Biochemist: What surface does this antibody Fv cover on its target, a PDZ domain-containing protein from Caballeronia?

The target sequence is: MRQDIEVGDHLLAINVEQKYNPADKAEAIGFNVRVIVTRHDGMPVRGSTLAEDSGELTGAHGPYTTVADAIAHGESWGRHFVARILGGAV

The starting heavy and light chains are: VH: EVQLVESGGVVVQPGGSLRLSCAASGFTFSDHIMSWVRQAPGKGLEWVSLITQRGGFTYYADSVKGRFTISRDNSKNSLYLQMSSLRAEDTALYYCASEKFVVNSGPSWFMDVWGKGTTVTVSS VL: DIQMTQSPSSLSASVGDRVTITCQASQVISRDLNWYQQKPGKAPKLLIYDATSLHTGVPSRFSGSGSGTDFTFTISSLQPEDIATYYCQQTYTAPWTFGPGTKVDIK

Structural biologist: It covers one face of a helix bearing target His73, Trp77, His80, Phe81, Arg84 and Ile85, the tail beyond it, and a loop around target Glu52. Each chain is numbered sequentially, without an antibody numbering scheme. All structures and binding outcomes here are computed, not measured.

Biochemist: The first trial changes heavy-chain tyrosine 59 to threonine. What happens?

Structural biologist: Tyr59, in CDR-H2, lies against target Ala89 and hydrogen-bonds to its backbone. The mutation is predicted to be beneficial and is kept. Thr59 makes no lasting contact, but heavy-chain Ile33 and Phe57 now reach target Ile85, and heavy-chain Phe101 reaches target His73. Removing the ring may let the antibody settle against the helix.

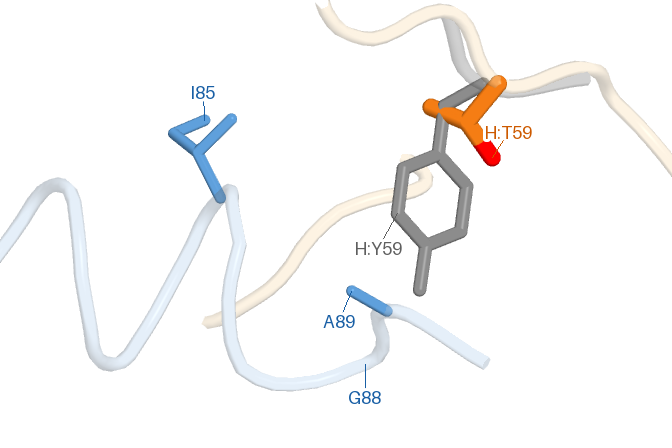
Heavy-chain tyrosine 59 to threonine beside target Ile85, Gly88 and Ala89, with the old side chain gray, the new one orange and target residues blue. Here and below, any dashes link polar atoms that lie close in one sampled model; the text goes by what most predictions agree on, which may be fewer bonds.

Biochemist: What about heavy-chain proline 107 to valine?

Structural biologist: This CDR-H3 proline rests on target His80. Replacing it is expected to hurt badly. Valine touches target Trp77 as well as His80, but heavy-chain Phe101 loses target His73 and Ser76. Proline restricts the backbone, so it probably holds the loop in a shape that serves its neighbors.

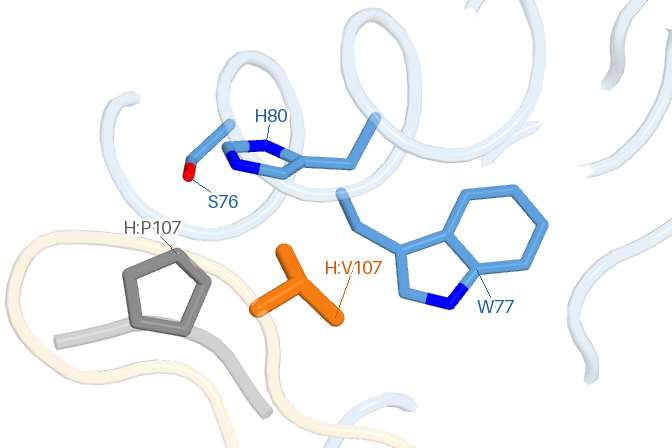
Heavy-chain proline 107 to valine, with target Ser76, Trp77 and His80.

Biochemist: And heavy-chain phenylalanine 57 to threonine?

Structural biologist: The CDR-H2 ring contacts target Arg46, Ile85, Leu86 and Ala89. The mutation is expected to enhance affinity greatly, and it joins Thr59 in the best design so far. Thr57 retains Arg46 and Leu86 and hydrogen-bonds to target Glu52 through both backbone and side chain. A small hydroxyl-bearing residue seems to suit that carboxylate better than a ring does.

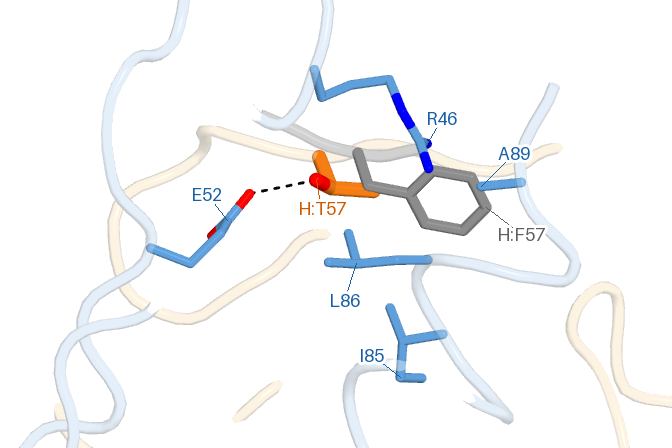
Heavy-chain phenylalanine 57 to threonine, with target Arg46, Glu52, Ile85 and Leu86.

Biochemist: Next come heavy-chain leucine 50 to proline and proline 107 to leucine, with light-chain alanine 94 to glycine.

Structural biologist: Heavy-chain Leu50 grazes target Ile85, Pro107 sits on target His80 and hydrogen-bonds to it through its backbone, and light-chain Ala94 shares a backbone hydrogen bond with target Arg84. Together the mutations are computed to be highly unfavorable. No reliable binding arrangement emerges. All alter backbone flexibility, but their effects cannot be separated.

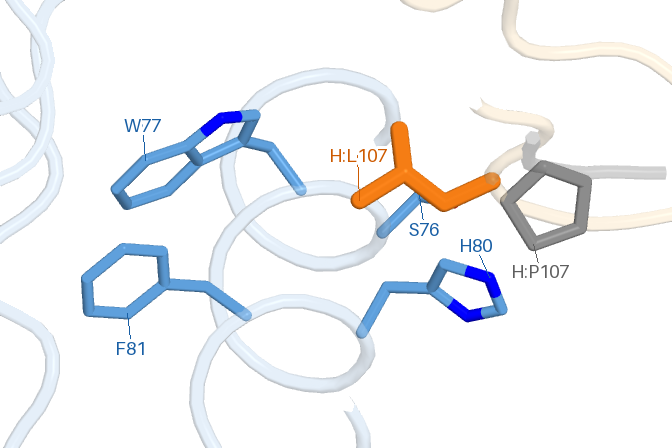
Heavy-chain proline 107 to leucine, overlaid on the earlier pose, with target Trp77, His80 and Phe81.

Biochemist: How about heavy-chain threonine 58 to isoleucine and threonine 59 back to tyrosine, plus light-chain proline 95 to serine?

Structural biologist: Both threonines just brush target Ala89, and the proline brushes target Gly88. The combination is predicted to be very damaging, and its placement is uncertain. Restoring Tyr59 reverses an earlier gain, but such faint contacts do not explain a loss this large.

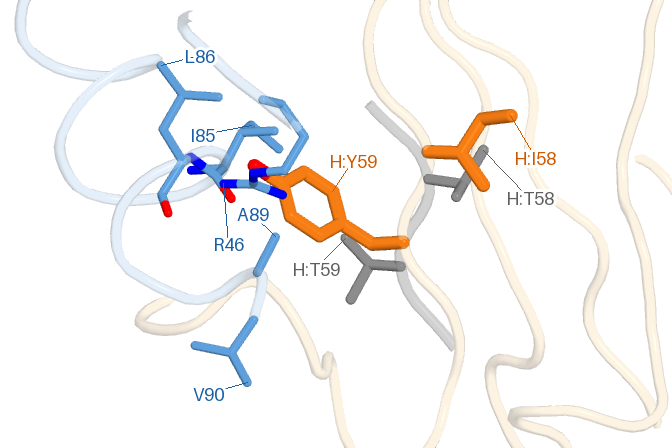
Heavy-chain threonine 58 to isoleucine and threonine 59 to tyrosine, overlaid on the earlier pose, near target Leu86, Ala89 and Val90.

Biochemist: What does heavy-chain tryptophan 109 to leucine do?

Structural biologist: This CDR-H3 tryptophan spans target Trp77, His80, Phe81, Arg84 and Ile85. The swap is expected to reduce affinity sharply. Leucine scarcely reaches Ile85, and heavy-chain Ile33 also loses its hold on the helix. Greasiness alone seems insufficient, as covering successive helical turns probably takes the broad indole ring.

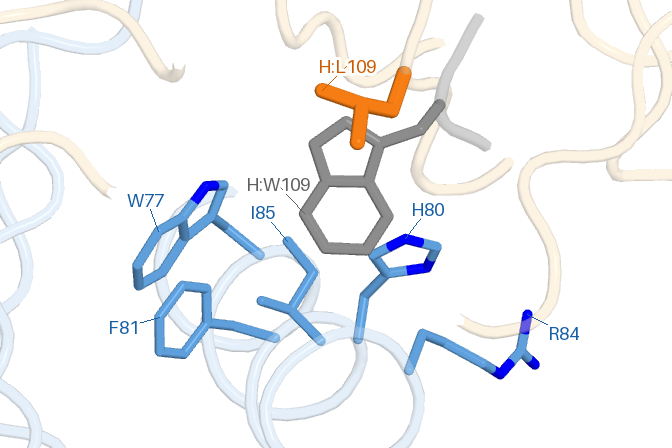
Heavy-chain tryptophan 109 to leucine, with target Trp77, His80, Phe81, Arg84 and Ile85.

Biochemist: Take heavy-chain isoleucine 33 to phenylalanine and phenylalanine 101 to valine, with light-chain tyrosine 92 to leucine.

Structural biologist: Ile33 meets target Phe81 and Ile85, while Phe101 covers target His73, Ser76, Trp77 and His80. Tyr92 leans on target Arg84 and hydrogen-bonds to it through its backbone. This set is predicted to be strongly deleterious. The complex has no dependable pose, perhaps because so much helix packing changes at once.

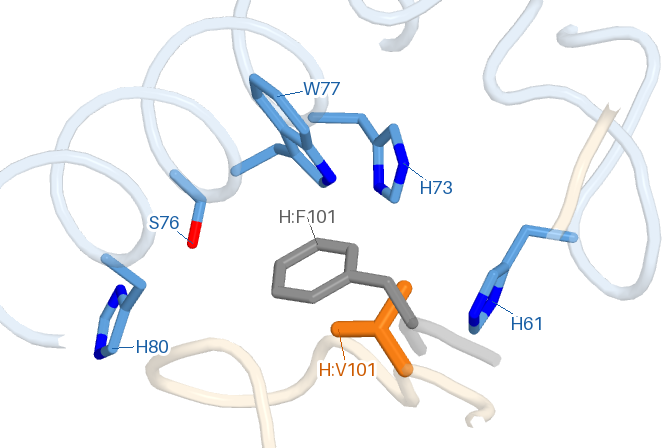
Heavy-chain phenylalanine 101 to valine, with target His73, Ser76, Trp77 and His80.

Biochemist: And heavy-chain leucine 50 to glutamate, with light-chain aspartate 32 to methionine and threonine 93 to serine?

Structural biologist: Asp32 forms a salt bridge with target Arg84. Heavy-chain Leu50 only skims target Ile85, as Thr93 does target Arg84 and Gly88. These mutations are expected to hurt severely, leaving no trustworthy pose. Losing the salt bridge or putting a charge beside hydrophobic Ile85 could each contribute.

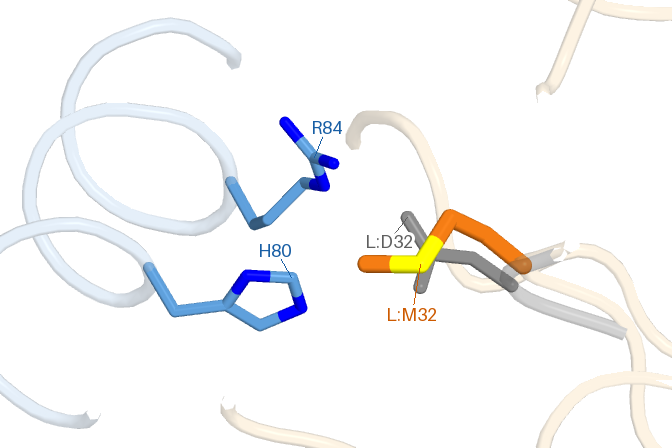
Light-chain aspartate 32 to methionine, overlaid on the earlier pose, with target His80 and Arg84.

Biochemist: Suppose we change heavy-chain glycine 56 to leucine, heavy-chain tryptophan 109 to leucine and light-chain aspartate 32 to leucine.

Structural biologist: Gly56 lightly touches target Arg46, Thr49 and Glu52, Trp109 spans the helix, and Asp32 pairs with target Arg84. The result is computed to be unfavorable. The antibody shifts, with Leu56 contacting target Leu50, Glu52 and Leu86, while the other new leucines hardly touch the target. The loss is milder than with Leu109 alone, so added contacts around Glu52 may partly compensate.

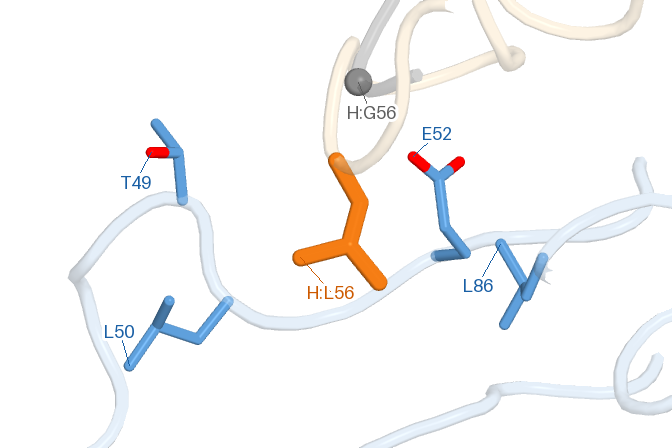
Heavy-chain glycine 56 to leucine, with target Thr49, Leu50, Glu52 and Leu86.

Biochemist: What about heavy-chain threonine 52 to asparagine?

Structural biologist: Thr52 hydrogen-bonds to target Glu52 and nestles against both it and target Phe81. The mutation is predicted to be highly deleterious. Asparagine keeps the hydrogen bond and the Phe81 contact but no longer packs against Glu52, and heavy-chain Ile33 loses target Ile85. Threonine's compact, branched shape may matter, though these small changes only partly explain the drop.

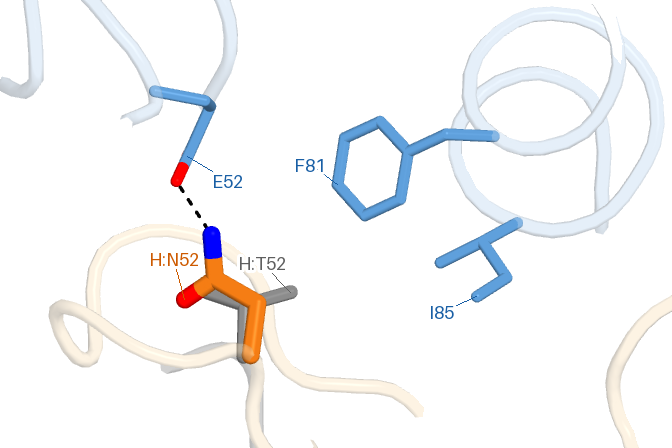
Heavy-chain threonine 52 to asparagine, with target Glu52, Phe81 and Ile85.

Biochemist: Now consider heavy-chain glutamine 53 to glutamate and phenylalanine 101 to asparagine, with light-chain tryptophan 96 to arginine.

Structural biologist: Gln53 hydrogen-bonds to the backbone of target Ser54, Phe101 lies along the helix, and Trp96 contacts target Arg84 and Ile85. A large reduction in affinity is expected, and the model cannot place the antibody with confidence. Possible causes include the lost rings, an acid near the acidic target loop and an arginine facing Arg84.

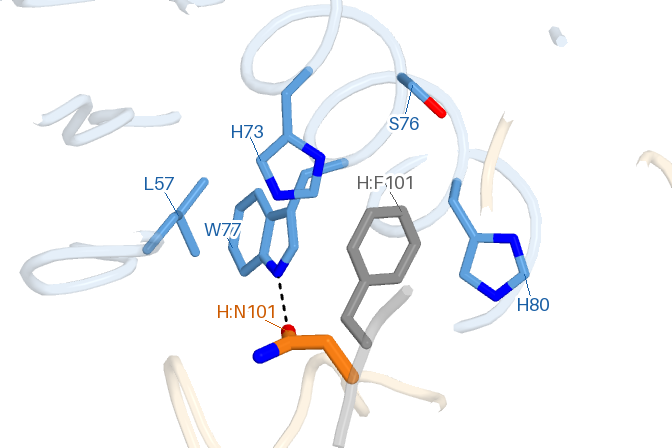
Heavy-chain phenylalanine 101 to asparagine, with target His73, Ser76, Trp77 and His80.

Biochemist: How does heavy-chain isoleucine 33 to threonine fare?

Structural biologist: This CDR-H1 isoleucine sits against target Phe81 and Ile85. Changing it is computed to be very unfavorable. Threonine holds no stable contact, and light-chain Trp96 loses target Arg84, although light-chain Thr93 gains a hydrogen bond to the Arg84 backbone. A shorter, polar side chain probably leaves this hydrophobic patch poorly covered.

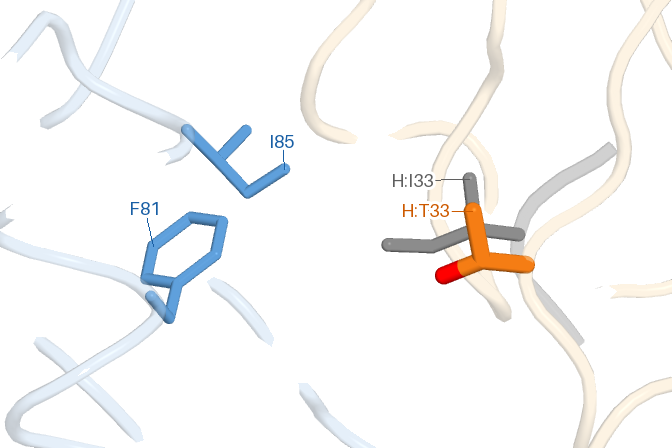
Heavy-chain isoleucine 33 to threonine, with target Phe81 and Ile85.

Biochemist: And heavy-chain phenylalanine 101 to isoleucine?

Structural biologist: The ring lies across target His73, Ser76, Trp77 and His80. This single mutation is predicted to be severely damaging, with no convincing pose. I infer that this aromatic-rich stretch prefers a flat ring, which also fits the combinations containing valine or asparagine here.

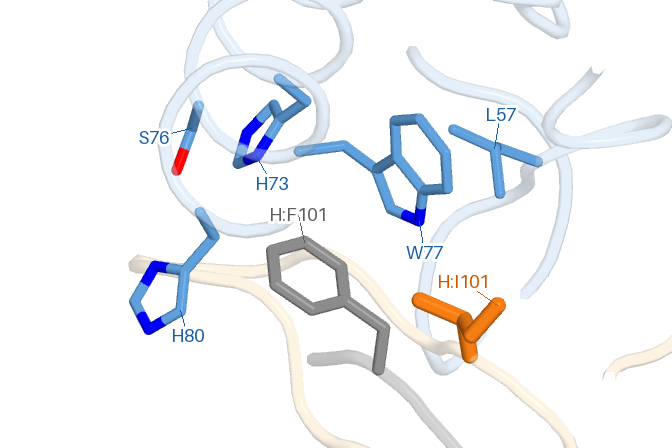
Heavy-chain phenylalanine 101 to isoleucine, with target His73, Ser76, Trp77 and His80.

Biochemist: What happens with heavy-chain threonine 57 to tryptophan?

Structural biologist: Thr57 touches target Arg46 and Leu86 and hydrogen-bonds to target Glu52. The mutation is expected to hurt considerably. Tryptophan keeps Arg46 and Leu86, adds contact with target Ile85 and hydrogen-bonds to its backbone, but gives up the bonds to Glu52. As with phenylalanine, extra bulk apparently cannot replace that polar pairing.

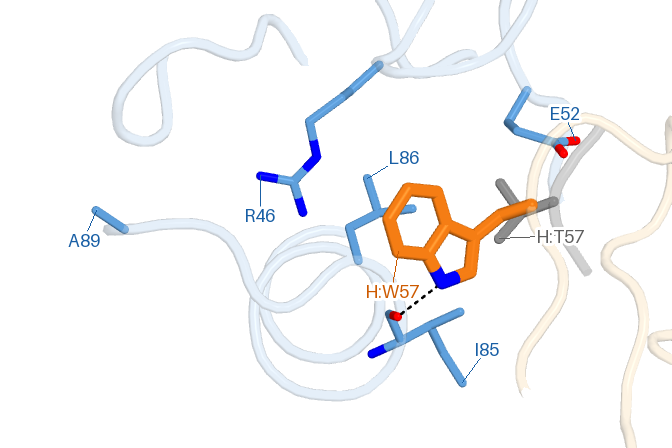
Heavy-chain threonine 57 to tryptophan, with target Arg46, Glu52, Ile85 and Leu86.

Biochemist: What about heavy-chain phenylalanine 101 to isoleucine, proline 107 to leucine and serine 108 to asparagine together?

Structural biologist: All border target His80, with Ser108 only grazing it and Phe101 extending to target His73. The trio is computed to be strongly unfavorable, and the pose is unresolved. Ile101 alone gives a large predicted loss, so this says little about its companions.

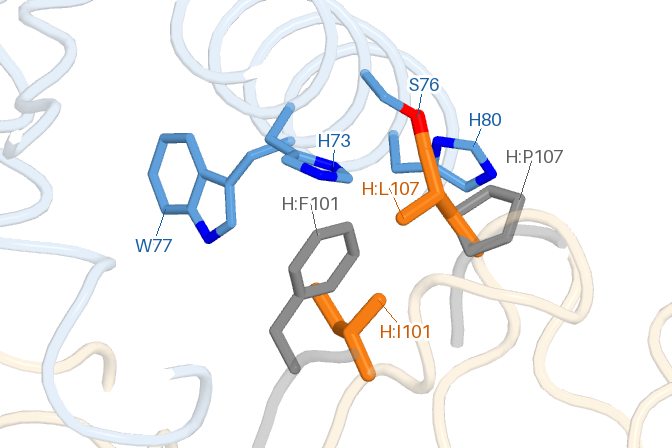
Heavy-chain phenylalanine 101 to isoleucine and proline 107 to leucine, with target His73, Trp77 and His80.

Biochemist: And heavy-chain aspartate 31 to asparagine and valine 103 to tyrosine, with light-chain aspartate 32 to glutamate?

Structural biologist: Asp31 contacts target Gly55 and Glu56, bonding to the Glu56 backbone while sitting near its negative charge. Val103 touches target His73 and makes a backbone hydrogen bond to target His61, and Asp32 pairs with target Arg84. The combination is predicted to be advantageous and is kept. Asn31 preserves its contacts without the like charge. Tyr103 loses the His61 bond but covers target Ala72, His73 and Ser76, and Glu32 adds packing to the salt bridge. Any of these could supply the gain.

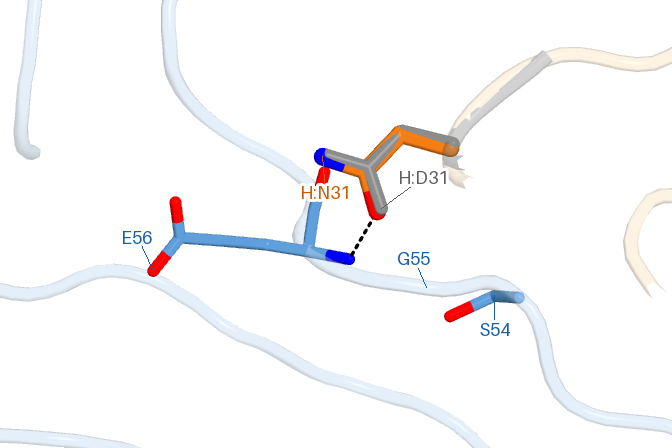
Heavy-chain aspartate 31 to asparagine, with target Ser54, Gly55 and Glu56.

Biochemist: Which design is best overall?

Structural biologist: The one with heavy-chain Asn31, Thr57, Thr59 and Tyr103 and light-chain Glu32. Its modelled interface is confident, and it is expected to bind far better than the starting design.

Its sequences are: VH: EVQLVESGGVVVQPGGSLRLSCAASGFTFSNHIMSWVRQAPGKGLEWVSLITQRGGTTTYADSVKGRFTISRDNSKNSLYLQMSSLRAEDTALYYCASEKFVYNSGPSWFMDVWGKGTTVTVSS VL: DIQMTQSPSSLSASVGDRVTITCQASQVISRELNWYQQKPGKAPKLLIYDATSLHTGVPSRFSGSGSGTDFTFTISSLQPEDIATYYCQQTYTAPWTFGPGTKVDIK

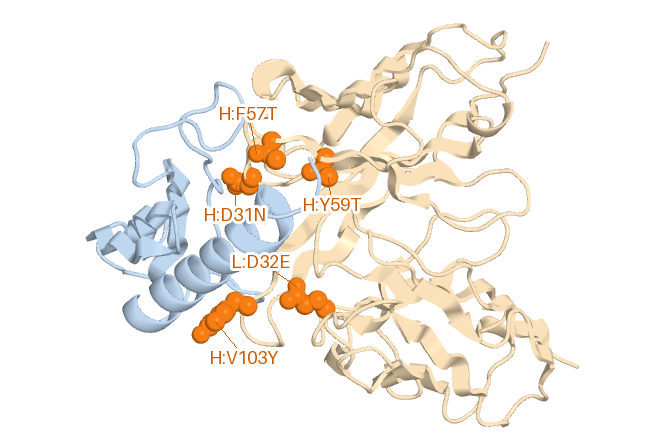
The final complex, with the target pale blue, the antibody pale orange and side chains that differ from the start as orange spheres.

Biochemist: So what does this target want from a binder?

Structural biologist: Along the helix, the predictions favor broad aromatics at heavy-chain 101 and 109, proline at heavy-chain 107, and hydrophobic isoleucine at heavy-chain 33 against target Phe81 and Ile85. Around target Glu52, they favor compact hydrogen-bonding threonines at heavy-chain 52 and 57, and near the tail a small residue at heavy-chain 59.

On evidence from combined mutations only, they favor an acid at light-chain 32 facing target Arg84, with light-chain Tyr92 and Trp96 retained, a neutral amide at heavy-chain 31 and tyrosine at heavy-chain 103. They argue against trading the helix-facing rings for aliphatic side chains, placing bulky aromatics at heavy-chain 57, or accepting a new contact at the expense of established packing.